# Designing a nanobody against adenylyl-sulfate kinase

The target is adenylyl-sulfate kinase from Halobacteria, or possibly one domain of it.

Target sequence: MILWLVGLSSAGKTTVGHELYKKIKRERNDVLFLDGDHLREVWGDDIGHTEKARYENGWRYCRLGKLLDDQGIHAVCCVLSLFKEHRQWNRQNLSSYFEVYLEVPMETLKRRDAKDLYARAERGEIENVVGVDIPFETPEDPDLVLENDDPPTDPDVLADRILDALPDDSPFP

Starting nanobody: QVQLQESGGGLVQAGGSLRLSCAASGNIDGIFSMGWYRQAPGKEREFVAAISWTGSTNYADSVKGRFTISRDNAKNTVYLQMNSLKPEDTAVYYCASPSTGYWGQGTQVTVSS

The two are predicted to dock like this:
């Protein structure tokens, strides 16, 4: 099963995804934790953050998910996943795909952003910020929506909600 | 090299409408997102609207429901339809392409009381 955690920067994807991965890893060894920043390091930092670069990088994430799925390896993927085309491809081409959208209001994301990334992008001081100058293609029909507004929910609780929402034929507890 | 050319600015009375255009030309390997920023005298530049190549949009709260961004990918052109204009909308409006880092020279919009 490929678990696809989608959300904007500062939504809590990696924190929730890591708790989810730990819960699954206790029961089985055939699961990977995939994080967008770590995968960029695996590529050798050869791909940037322009909209075109993000589109190309999104296909790398999708193809890796397919490689794992074809070999029966499970994954928790914590990715921004900007493009609906990539998520649609996953749903059509992966044998077991479960999409979780971590939804956080933009006002909350701005408060969480210690580097003032969103405000600087709104002033045009920086560019290539998804949710500002690059519109985010929000999931149209995710399998689960998790609201993670302030005060934030315990990542352990959110991870349990993901496990509880999985289909009855899921390979996970 | 990419060039962005704005047009359609001018003087309009409060409650009126204007349509801005931004034509992109030059050696573009596809423009994914394009948008508009504005700067009033003595104020910081602020985001107005953006549109992706697939038609997804984002608007500043101050313009939601009044402004509509659209695009014609065959012409590499983005439009900003500005309705119910207010004096506080008075600014120089800049077209920008985040994927290329290019900015237009700006077009003046003046909304009189």
């Amino acid at each position: 099963m490929i678990l696809w955690l989608v959300g904007l920067s500062s939504a809590g994807k990696t924190t929730v995804g890591h708790e989810l991965y730990k819960k699954i890893k206790r029961e089985r060894n055939d699961v990977l934790f995939l994080d967008g920043d770590h995968l960029r390091e695996v590529w050798g930092d050869d791909i940037g953050h322009t909209e075109k670069a993000r589109y190309e990088n999104g296909w790398r994430y999708c193809r890796l998910g397919k490689l794992l799925d074809d070999q029966g390896i499970h994954a928790v993927c914590c990715v921004l996943s900007l493009f609906k085309e990539h998520r649609q491809w996953n749903r059509q081409n992966l044998s077991s795909y479960f999409e979780v959208y971590l939804e956080v209001p933009m006002e909350t994301l701005k408060r969480r952003d210690a580097k003032d990334l969103y405000a600087r992008a709104e002033r045009g001081e920086i560019e290539n910020v998804v949710g500002v100058d690059i519109p985010f293609e929000t999931p149209e029909d995710p399998d689960l929506v998790l609201e993670n507004d302030d005060p934030p929910t315990d990542p352990d609780v959110l991870a349990d909600r993901i496990l509880d929402a999985l289909p009855d034929d899921s390979p996970f507890p | 090299q990419v060039q962005l050319q704005e047009s359609g600015g001018g003087l309009v009375q409060a409650g009126g409408s204007l349509r801005l255009s931004c034509a992109a030309s030059g050696n573009i390997d596809g423009i994914f997102s394009m948008g508009w920023y504005r700067q009033a005298p003595g104020k910081e530049r602020e985001f107005v609207a953006a549109i992706s190549w697939t038609g997804s949009t984002n608007y500043a709260d101050s313009v939601k429901g009044r402004f509509t961004i659209s695009r014609d990918n065959a012409k590499n052109t983005v439009y900003l339809q500005m309705n119910s204009l207010k004096p506080e909308d008075t600014a120089v409006y800049y077209c920008a392409s985040p994927s290329t880092g290019y900015w237009g020279q700006g077009t003046q919009v003046t909304v009189s009381s």

The site is largely acidic. It combines helical residues of the target, including Glu51, Lys52 and Glu122, with a loop from Gly131 to Glu137 where carboxylates mix with nonpolar side chains. Numbering is sequential along each chain and follows no antibody scheme.

All structures and outcomes here are computer predictions, untested by experiment. Each round mutates the parent sequence, the best nanobody so far, and is compared with it.

## Round 1

Phe32 to Leu in CDR1, with Ser56 to Arg and Asn58 to Asp in CDR2, sends computed binding down. In the parent, Phe32 rests against the target's Glu51, Ser56 grazes Pro135 and Glu137, and Asn58 hydrogen-bonds to the backbone of Gly131 and Val132. The variant has no reliable pose. Aspartate cannot donate hydrogen bonds as asparagine does, a possible cause among three inseparable changes.

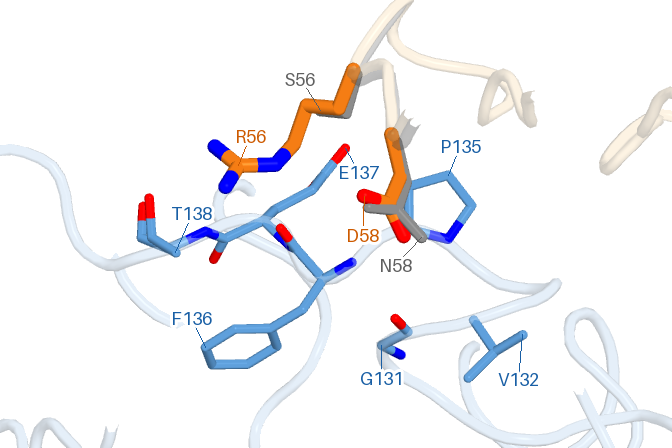
Ser56 to Arg and Asn58 to Asp overlaid on the parent's pose near Gly131, Val132 and Pro135, with old side chains gray, new ones orange and target residues blue. The close-ups each come from a single predicted structure, whose polar contacts are dashed; the text counts only contacts that most of the models share.

## Round 2

Computed binding goes up with Trp53 to Leu in CDR2 plus Pro98 to Ile and Ser99 to Gly in CDR3. Trp53 only brushes the target, and leucine makes no lasting contact. Ile98 keeps proline's contact with the target's Asp133 but drops Ile134. Gly99 replaces serine's faint contacts with a backbone hydrogen bond to Glu127. All three mutations enter the parent sequence.

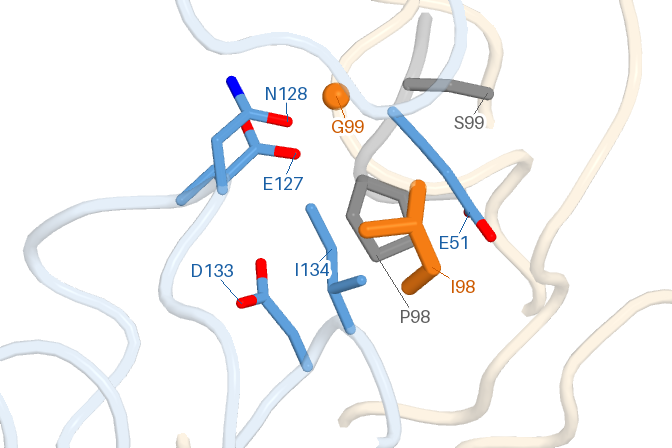
Pro98 to Ile and Ser99 to Gly beside the target's Glu127, Asp133 and Ile134.

## Round 3

Reverting Gly99 to Ser alone makes computed binding go down. Serine leans on the target's Glu51, and the backbone bond to Glu127 disappears. Glycine therefore contributes in its own right, probably by letting CDR3 bend into the shape that bond requires.

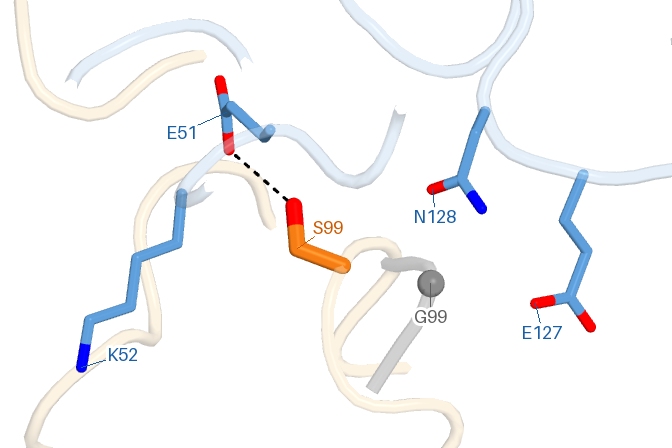
Gly99 to Ser with the target's Glu51 and Glu127.

## Round 4

With Ser52 to Arg, Thr57 to Arg and Asn58 to Glu, computed binding goes down sharply. The parent's Ser52 sits on the target's Pro135, Thr57 skims it, and Asn58 holds the loop backbone. No dependable pose emerges. Arginine might seem suited to an acidic target, but these long, charged side chains may not fit against the loop.

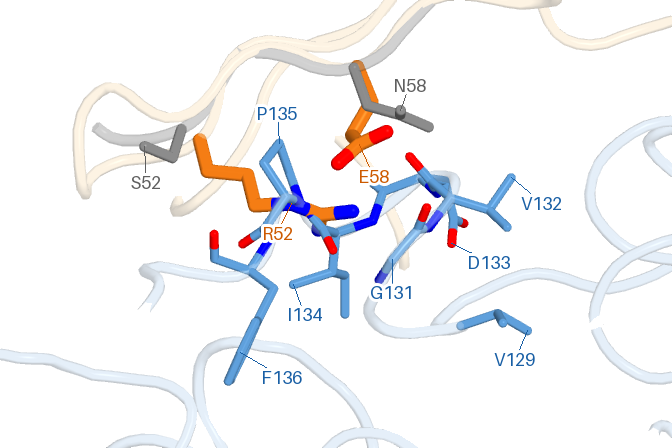
Ser52 to Arg and Asn58 to Glu overlaid on the parent's pose by the target's Gly131, Val132 and Pro135.

## Round 5

Phe32 to His and Ile98 to Leu bring computed binding far down. Phe32 in the parent contacts the target's Glu51, Lys52, Tyr55 and Phe83, while Ile98 lies against Asp133. The variant cannot be placed with confidence. Histidine's polarity or leucine's different branching could be responsible.

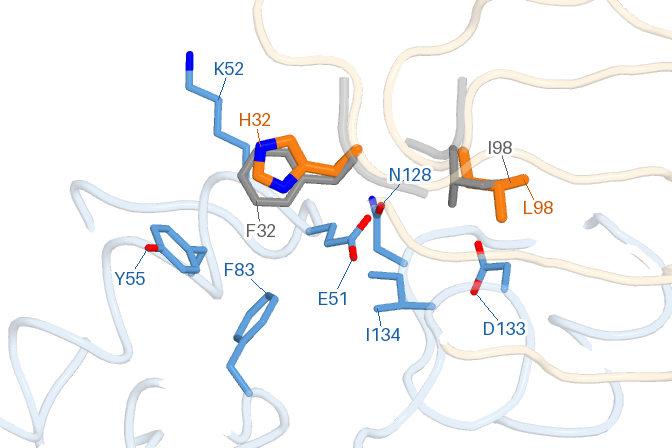
Phe32 to His and Ile98 to Leu among the target's Glu51, Lys52, Tyr55, Phe83 and Asp133.

## Round 6

Computed binding goes down steeply on combining Ser33 to Thr, Asn58 to Ile and Gly99 to Gln. All three original residues make hydrogen bonds to the target: Ser33 to Glu51, Asn58 to the loop backbone, and Gly99 to Glu127. The new pose is uncertain. Isoleucine's side chain cannot hydrogen-bond, though the other two mutations may also do harm.

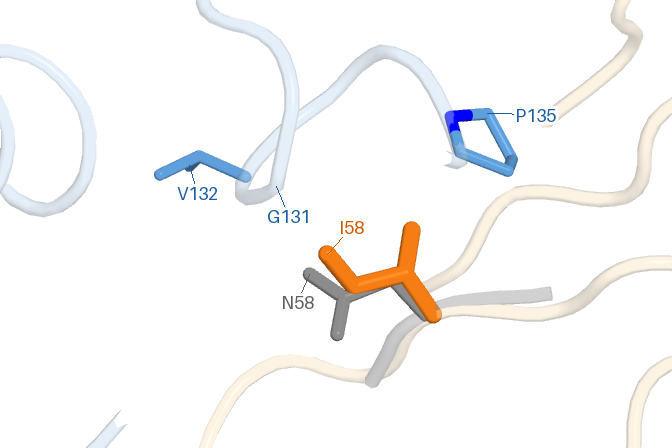
Asn58 to Ile next to the target's Gly131, Val132 and Pro135.

## Round 7

Ser56 to Val, on its own, takes computed binding up. Where serine hardly reaches the target's loop, valine settles against Pro135 and Glu137. A compact hydrophobic group plausibly complements the nonpolar proline ring. Val56 is carried forward.

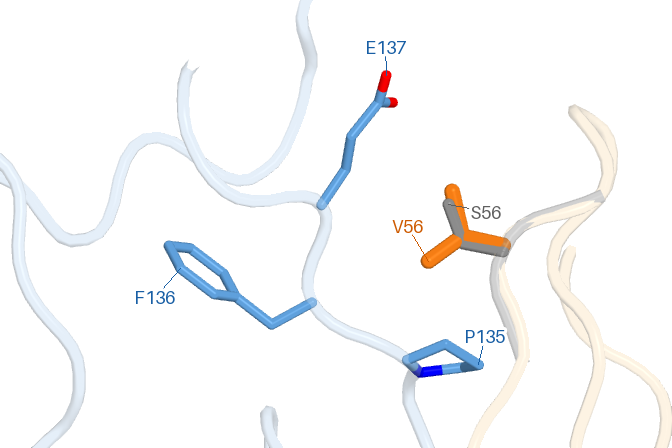
Ser56 to Val beside the target's Pro135, Phe136 and Glu137.

## Round 8

After Phe32 to Leu and Ser52 to Asn, computed binding goes up by a wide margin. Leu32 keeps the target's Glu51 and Lys52 while giving up Tyr55 and Phe83. Asn52 stays on Pro135 and adds a hydrogen bond to Glu137, its amide being a natural donor to a carboxylate. That bond may help, but the gain belongs to the pair, and both join the parent sequence.

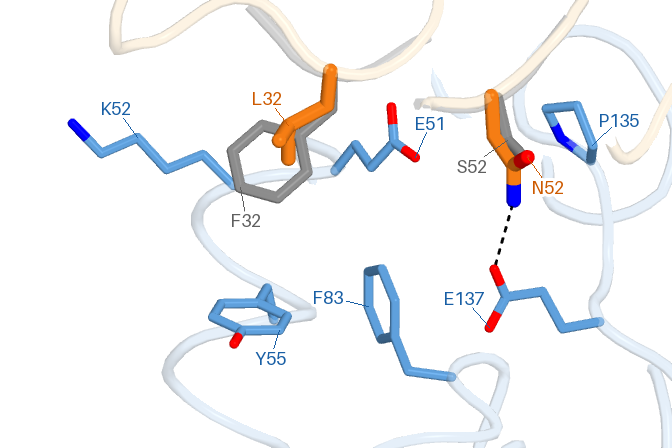
Phe32 to Leu and Ser52 to Asn with the target's Glu51, Lys52, Pro135 and Glu137.

## Round 9

Ile98 to Tyr drives computed binding far down. Both side chains touch the target's Asp133, but the framework contacts shift. The nanobody's Phe47 loses Asp133 and its Asp61 loses a salt bridge to Lys110, while its Tyr37 picks up Ala121 and Gly124. The bulky ring may nudge the whole nanobody into a less favorable position.

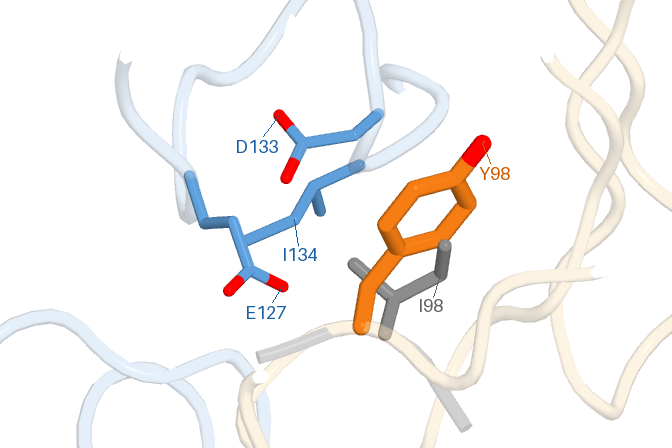
Ile98 to Tyr near the target's Glu127, Asp133 and Ile134.

## Round 10

When Ser33 to Gly accompanies Asn52 to Leu, computed binding goes down heavily. In the parent these residues hydrogen-bond to the target's Glu51 and Glu137, respectively. No convincing pose remains, perhaps because neither replacement has a side-chain donor to offer those glutamates.

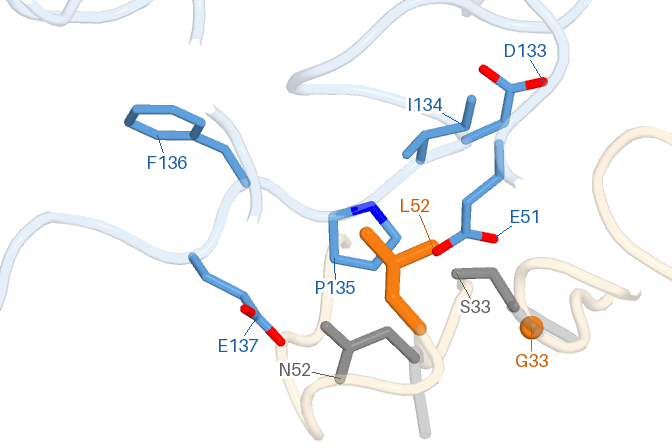
Ser33 to Gly and Asn52 to Leu overlaid on the parent's pose with the target's Glu51, Pro135 and Glu137.

## Round 11

Val56 to Leu with Gly99 to Met pushes computed binding a long way down. Val56 normally covers the target's Pro135 and Gly99 bonds to Glu127, but this variant's placement is unreliable. The result fits a preference for glycine at 99, although the longer leucine could also interfere.

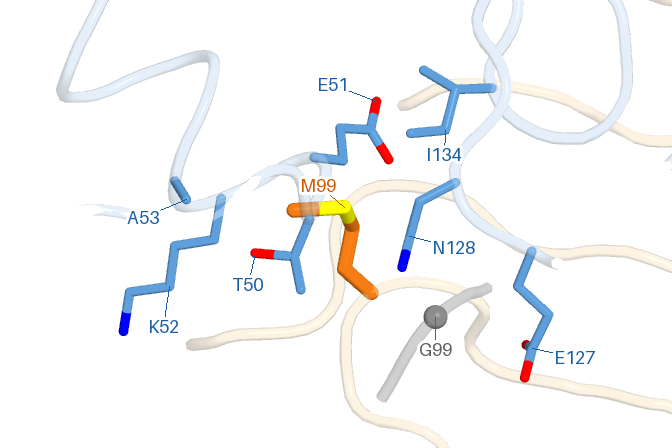
Gly99 to Met overlaid on the parent's pose near the target's Glu51, Glu127 and Asn128.

## Round 12

Computed binding goes down for Asn52 to Thr. Threonine still touches the target's Pro135, but the hydrogen bond to Glu137 is lost, as is the one from the nanobody's Thr54. New contacts from its Tyr37 and Asn58 do not compensate. Asparagine seems to have the reach that Glu137 requires.

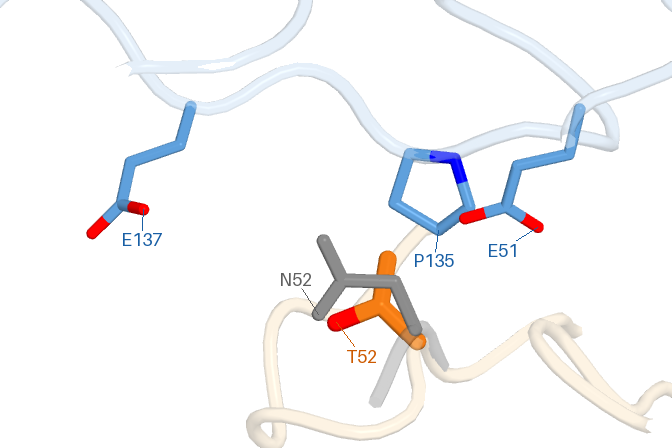
Asn52 to Thr with the target's Glu51, Pro135 and Glu137.

## Round 13

Pairing Ile51 to Leu with Val56 to Leu in CDR2 makes computed binding go down markedly. Position 51 goes from slight contact with the target's Pro135 to none that persists, and Leu56 remains on that proline. The nanobody's Asn52 switches to the target's Glu51, both hydrogen bonds to Glu137 vanish, and Ser33 loses its backbone bond. Even conservative swaps can apparently rearrange this loop.

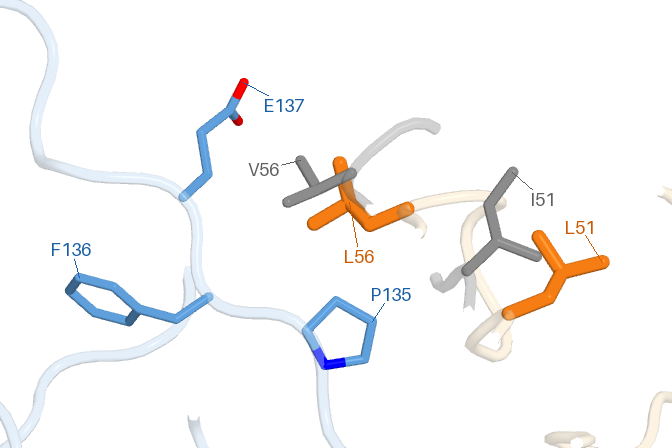
Ile51 to Leu and Val56 to Leu by the target's Pro135, Phe136 and Glu137.

## Round 14

Under Leu32 to Phe and Ile98 to Ala, computed binding goes far down. Phenylalanine regains the target's Tyr55 and Phe83, alanine still touches Asp133, and the nanobody's Glu44 gains a salt bridge to Arg123. These contacts do not explain the loss, and either mutation could be the cause.

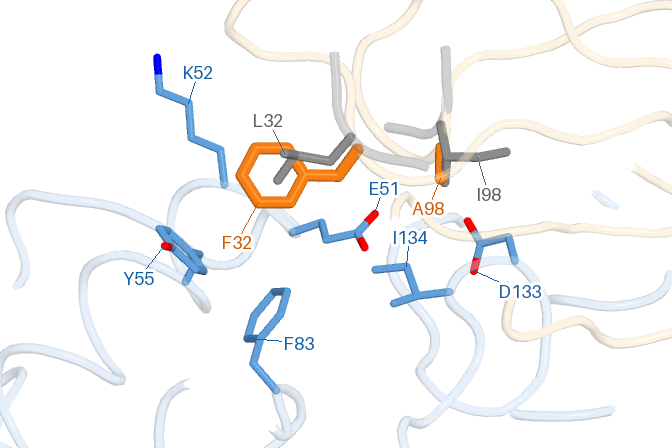
Leu32 to Phe and Ile98 to Ala among the target's Glu51, Tyr55, Phe83 and Asp133.

## Round 15

Ala50 to Lys and Asn58 to Thr take computed binding down greatly. The parent's Ala50 nestles against the target's Asp133 and Pro135, and Asn58 bonds to the backbone of Gly131 and Val132. The variant finds no trustworthy pose. Lysine may be too large here despite the nearby aspartate, and threonine may fall short of the backbone.

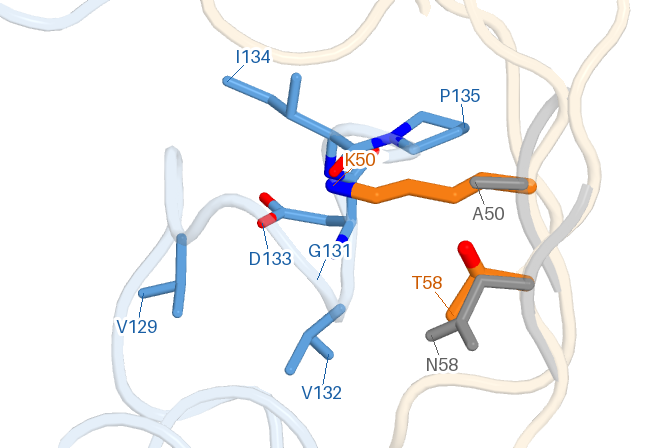
Ala50 to Lys and Asn58 to Thr overlaid on the parent's pose along the target's Gly131, Val132, Asp133 and Pro135.

## The resulting design

The best design comes from round 8 and differs from the start at Leu32, Asn52, Leu53, Val56, Ile98 and Gly99. Its computed binding is far above the start's, and its interface is predicted with confidence.

Final nanobody: QVQLQESGGGLVQAGGSLRLSCAASGNIDGILSMGWYRQAPGKEREFVAAINLTGVTNYADSVKGRFTISRDNAKNTVYLQMNSLKPEDTAVYYCASIGTGYWGQGTQVTVSS

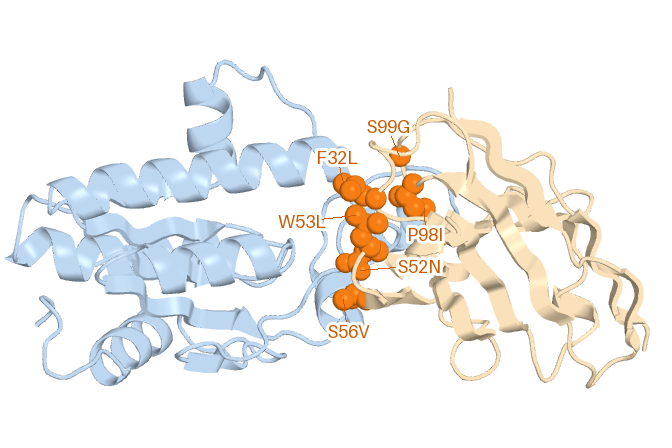
The final complex, with the target pale blue, the nanobody pale orange and the side chains that differ from the start as orange spheres.

## What this target wants from a binder

The predictions favor small, neutral hydrogen-bond donors facing the target's glutamates: Ser33 for Glu51, Asn52 and Thr54 for Glu137, and the backbone of Gly99 for Glu127. Asn58 holds the target's loop backbone, and every variant replacing it fares worse, though always alongside other mutations.

Modest hydrophobic side chains supply the packing: Ala50 and Val56 on the target's Pro135, Ile98 on Asp133, and Leu32 on Glu51 and Lys52. In the framework, Phe47 lies against Glu122, Val132 and Asp133, and Asp61 pairs with Lys110.

Single mutations argue against tyrosine at 98, serine at 56 or 99, and threonine at 52. Combined mutations suggest, less firmly, avoiding long or charged side chains in CDR2. Acidic as this site is, the predictions favor close fit and well-placed hydrogen bonds over the added positive charges tried here.